The surface covered by the binder was mostly helical, lined with aromatic and aliphatic side chains and bordered by loop residues. It belonged to the target, a helix-turn-helix transcriptional regulator from Actinomycetes.

Target sequence: MTTDTTRRPATGADPEQACPIAGVVDLVFSRWTTPILWALHEFGRQRFVELERRLTSISPKVLTQRLRQLERDGLVRRTYYPEVPPRVEYEISDLGRSLAPLFAALADWSAANLPQVEQARQDYDAR

The binder was a 119-residue nanobody, numbered sequentially here rather than by an antibody scheme.

Starting design: ELQLVESGGGLVQAGGSLTVSCAASGDVKGIWTMGWSRQAPGKERELVAEIQVLGETYYADTVKGRFTISRDNAKNTLYLQMNSLKPEDTAMYYCAAFRVTDTSFSLHWGQGTQVTVSG

In silico complex, binder last:
């Protein structure tokens, strides 16, 4: 077995101090995550073109990238149907649905506290 | 049960300014994103500006530098300040909100307010 060569953080700049779930956090706070989850929640299984139609300001490239990331993190399920022509559909997973309380809590926190945060930013910047 | 009501639209000369407002009432908890979209006759609806849950803003390239979105959480009111207006900005302007509860994701639209830019 190899010896443990993984260094421990000694200061605050170590990359290993990054949150272990940073990828999921970044995806949750991504601009398009909530609109995509909304579309799949509201309308069920959707093909790519149906999502594109519902999310009119997203480019196809960005939609593809976000769906891939959501699928990789288990928040969206992609299903291939071997029909003629072939059909691919997306749907929100149970894991994806389980994020709703988190989104709701953050939205409520933001509504109550963002003005105070903005004031603190202004005070800091005025120094 | 979230209700969005736009106001402040009207007729304005090219180069002028106008502020449209959107009052949110009813089930106002859980609002994640609010924004403005517009639809000109014969055109598809397009996103104009939005404010994300933590205050980040996004603007369409066609309005960047001219339009400013802001939100007053105490009044549950969203604003769009439109400066340097062009005839191309003529459209019905709709307020939208993404709302998230423990069990649902929903998109809500207002009825719209007409902005007409002449000249």

All structures and effects on binding described here were computed, and none was measured in a laboratory.

## Mutant 1: position 105

F to L at position 105 changed a CDR3 ring that lay against the target's L37, W38, H41, A100 and F103. Against the starting design, this was predicted to give a far poorer binder. Leucine kept only L37 and W38, probably because it was too small to span the site.

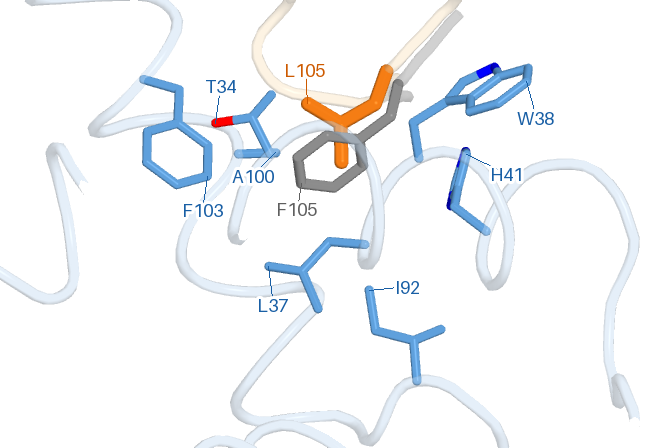
F to L at position 105, with the old side chain gray, the new one orange, and target residues including L37, W38 and F103 blue. In every panel, a dashed line is a polar contact in that particular model; the description keeps to bonds found in a majority of the models.

## Mutant 2: position 102

D to I at position 102 replaced a CDR3 aspartate that grazed the target's A100, P101 and A104. The predicted consequence for complex formation was a loss. Isoleucine made the same faint contacts, so it may have added hydrophobic surface without burying it.

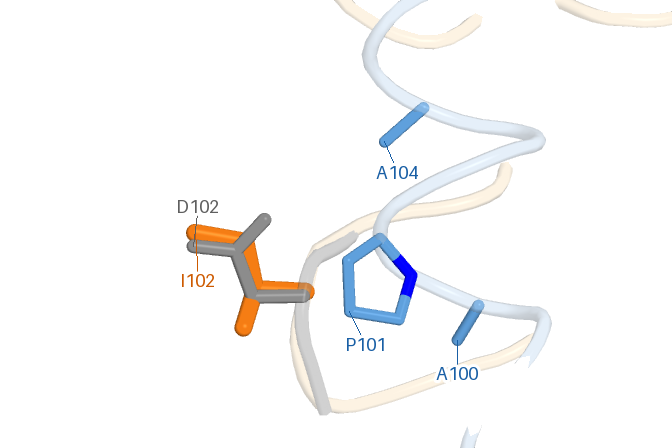
D to I at position 102, beside target A100, P101 and A104.

## Mutant 3: position 105

F to V at position 105 again removed the ring lying between the target's W38 and F103. Binding was expected to be much less tight. The binder could not be placed reliably, but valine, like leucine, presumably left the site underfilled.

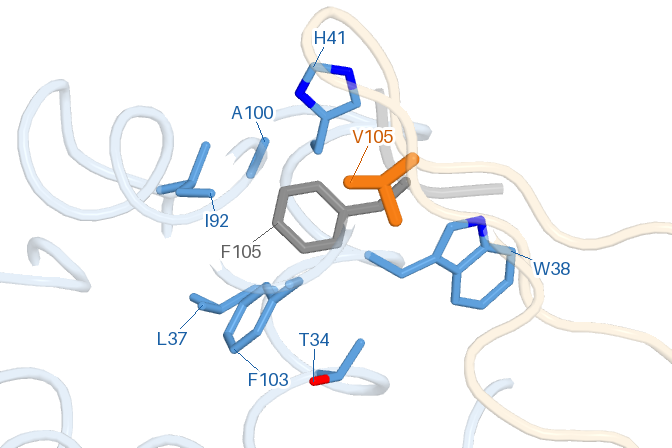
F to V at position 105, with target L37, W38, H41 and F103.

## Mutant 4: position 58

Y to F at position 58 took the hydroxyl off a CDR2 ring resting on the target's R31. Relative to the starting design, the modelled association was essentially unaltered. Phenylalanine kept the contact, suggesting that the hydroxyl mattered little. The change was not kept.

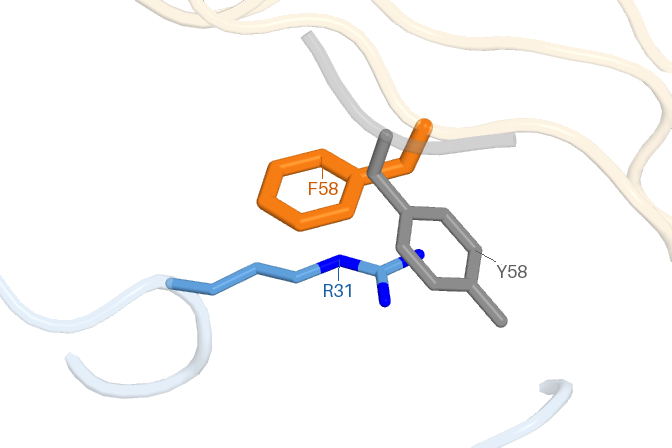
Y to F at position 58, beside target R31.

## Mutant 5: position 54

L to F at position 54 enlarged a CDR2 residue touching the target's F29. With this change, binding was predicted to improve, making it the best design so far. Phenylalanine kept F29, reached the target's W109 and S110, and made a backbone hydrogen bond to its R121. The broader ring probably suited this aromatic patch. Elsewhere, binder S104 met target H41.

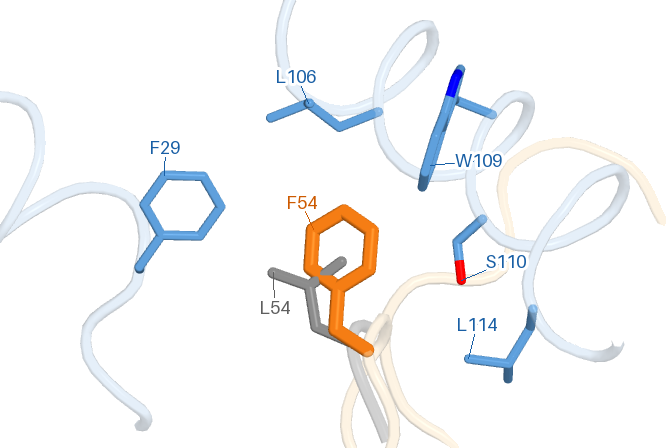
L to F at position 54, with target F29, W109 and S110.

## Mutant 6: position 104

S to G at position 104 removed the CDR3 side chain now touching the target's H41. Binding was expected to decrease relative to the best design so far. Glycine only skimmed target H41 and A100, and may also have loosened the loop.

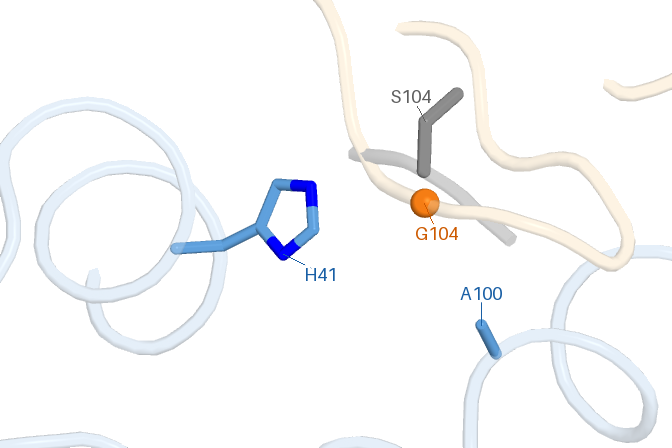
S to G at position 104, near target H41 and A100.

## Mutant 7: positions 106 and 107

S to W at position 106 came with L to M at position 107, both in CDR3. The serine had brushed the target's W38, while the leucine rested against it. Together the changes were predicted to make a poorer binder. Tryptophan still only brushed W38 and methionine kept leucine's contact, but binder D102 and S104 lost their packing. Neither change could be blamed alone.

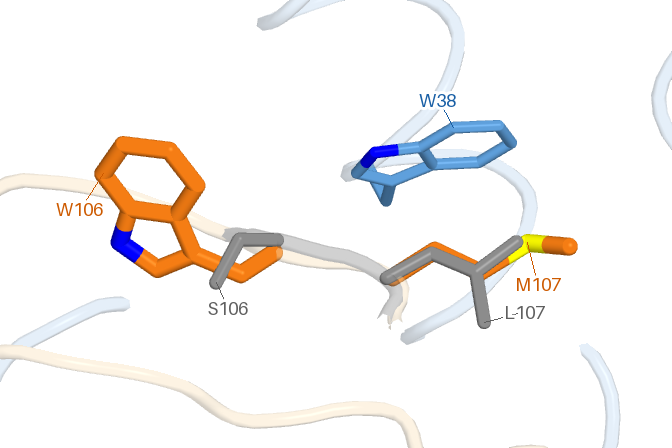
S to W at position 106 and L to M at position 107, beside target W38.

## Mutant 8: position 102

D to Y at position 102 replaced an aspartate that now leaned on the target's P101. The computed result was a loss of binding. Tyrosine kept P101 and added target A104, so the contacts did not explain the outcome.

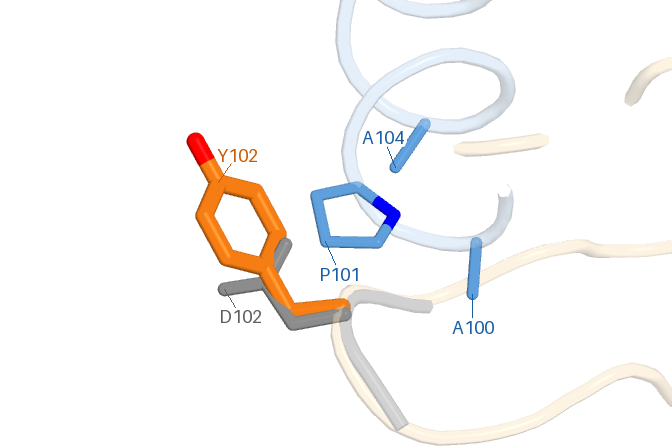
D to Y at position 102, with target A100, P101 and A104.

## Mutant 9: positions 98 and 102

F to Y at position 98 was paired with D to P at position 102. In CDR3, the phenylalanine had touched the target's P35 and W38, and the aspartate its P101. The pair strengthened the predicted association, and both changes were carried forward. Tyrosine kept the ring's contacts, while proline touched target P101 and A104. Proline may have stiffened the loop, but neither change was tested alone.

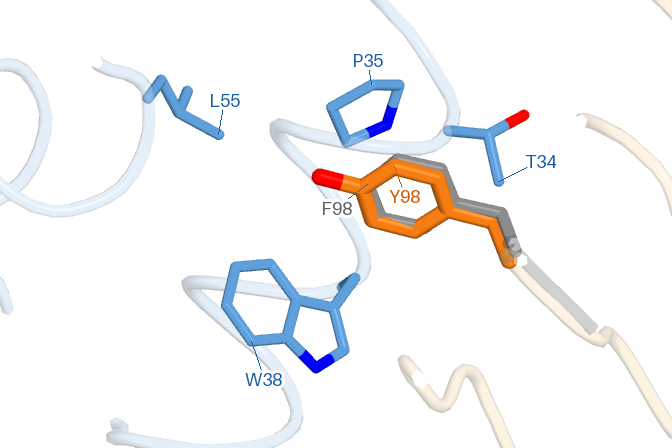
F to Y at position 98, with target T34, P35, W38 and L55.

## Mutant 10: position 53

V to Y at position 53 altered a CDR2 residue that sat against the target's A107 and made a backbone hydrogen bond to its S110. Binding was predicted to be severely compromised. Tyrosine instead lay on S110 and hydrogen-bonded to the backbone of target A111, while binder F54 lost target W109. The ring was probably too bulky and displaced its neighbour.

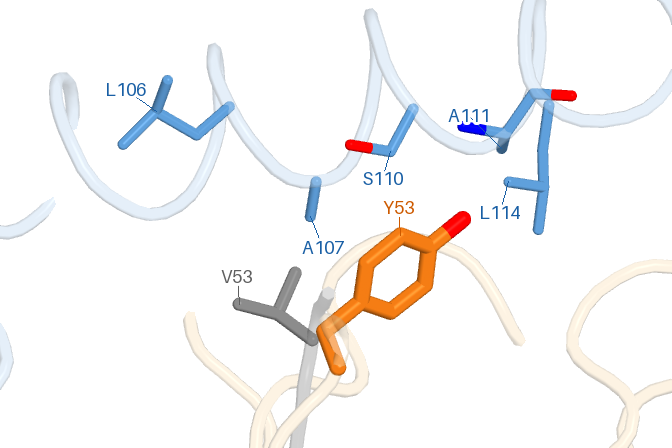
V to Y at position 53, with target A107, S110 and A111.

## Mutant 11: position 98

Y to N at position 98 removed the ring covering the target's P35 and W38. Binding was expected to fall sharply from the best design so far. Asparagine only grazed W38, suggesting that this patch needed the broad face that phenylalanine and tyrosine both offered.

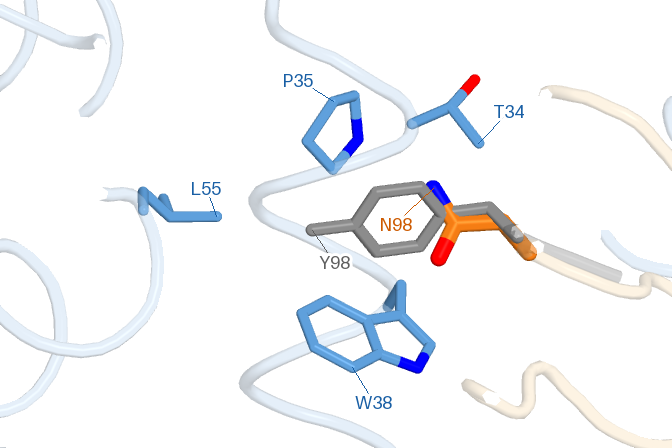
Y to N at position 98, near target P35 and W38.

## Mutant 12: position 52

Q to Y at position 52 replaced a CDR2 glutamine in marginal contact with the target's R31. The prediction was a poorer binder. Tyrosine lay against R31 and hydrogen-bonded to it, so the contacts offered no clear reason for the loss.

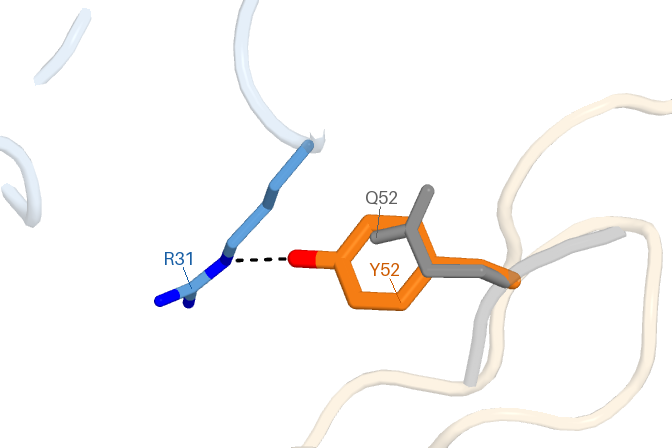
Q to Y at position 52, beside target R31.

## Mutant 13: positions 101 and 102

T to V at position 101 accompanied P to F at position 102, in CDR3. The threonine had skimmed the target's A100, P101 and A104, and the proline sat against the latter two. For complex formation, the pair meant a predicted loss. Both new residues made only glancing contact, and binder W32 lost target A107. Losing proline's rigidity may have mattered, though the valine could also have contributed.

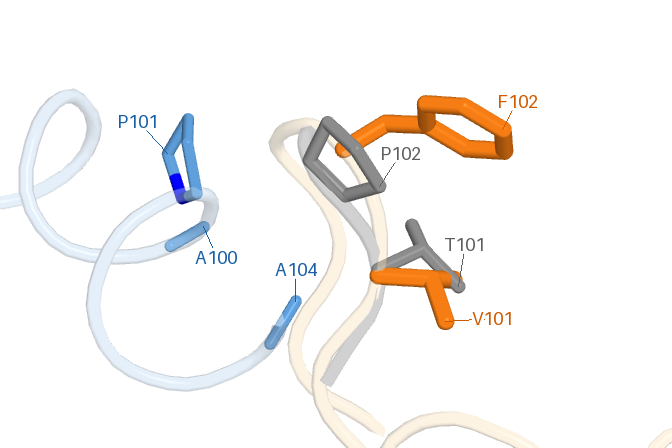
T to V at position 101 and P to F at position 102, with target A100, P101 and A104.

## Mutant 14: position 33

T to Q at position 33 lengthened a CDR1 residue that had no consistent contact with the target. The mutant was predicted to bind more tightly and was kept. Glutamine reached the target's P35, probably thanks to its extra length. Binder V53 also gained target F29, and framework residue L47 traded packing against target S57 for a backbone hydrogen bond.

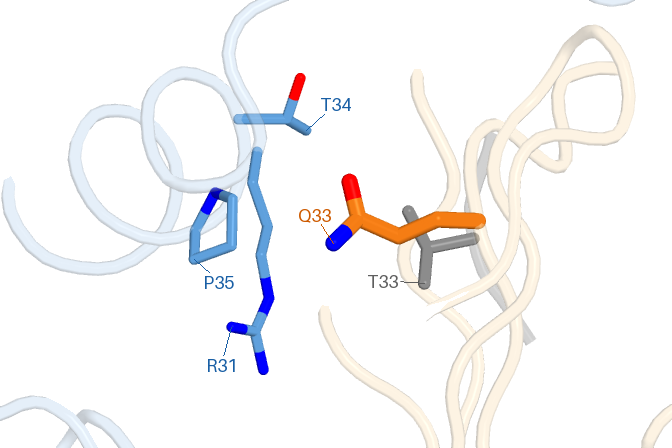
T to Q at position 33, with target R31, T34 and P35.

## Mutant 15: positions 52 and 105

Q to D at position 52 was combined with F to S at position 105. The glutamine had grazed the target's R31, and the ring had contacted its L37, W38, H41, A100 and F103. Relative to the best design so far, the modelled association weakened greatly. No dependable arrangement of the complex emerged. Earlier changes at position 105 made the lost ring a likely cause, although the aspartate's share remained unknown.

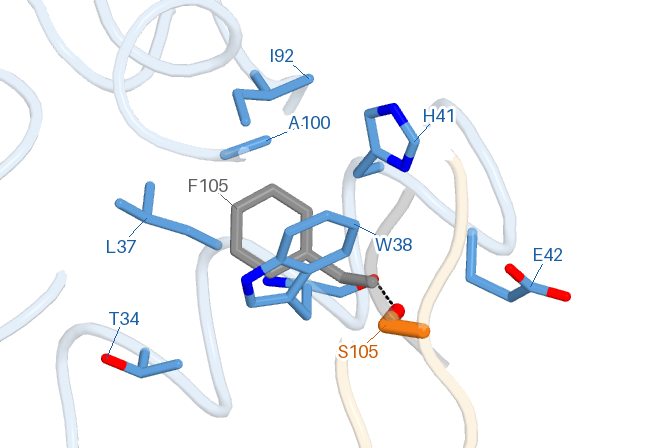
F to S at position 105, with target L37, W38, H41 and A100.

## What the predictions favored

Mutant 14 was the best overall, with a confidently modelled interface and far better predicted binding than the start. It carried T to Q at position 33, L to F at position 54, F to Y at position 98 and D to P at position 102.

Final design: ELQLVESGGGLVQAGGSLTVSCAASGDVKGIWQMGWSRQAPGKERELVAEIQVFGETYYADTVKGRFTISRDNAKNTLYLQMNSLKPEDTAMYYCAAYRVTPTSFSLHWGQGTQVTVSG

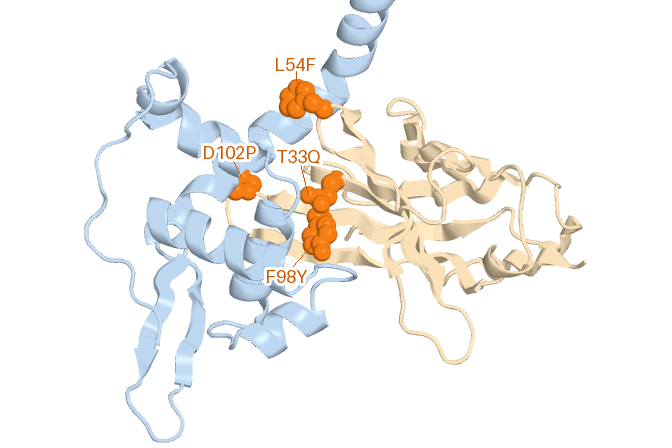
The final complex, with the target pale blue, the binder pale orange and side chains that differ from the start as orange spheres.

The predictions favored aromatic side chains against the target's helices: binder F105 between target W38 and F103, binder Y98 over target P35 and W38, and binder F54 against target F29 and W109. Binder W32, never varied, also made extensive contact and hydrogen-bonded to target T34.

Around these rings, they favored a compact valine at binder position 53, a glutamine at 33, serine over glycine at 104, and proline at 102 when paired with Y98. The target's R31 was met by a salt bridge from binder E50 and a ring at position 58, where tyrosine and phenylalanine served about equally.

They disfavored, above all, shrinking the rings at 98 or 105 and putting a bulky tyrosine at 53. Large side chains at 52 and 102 also lowered predicted binding, even when they added contacts.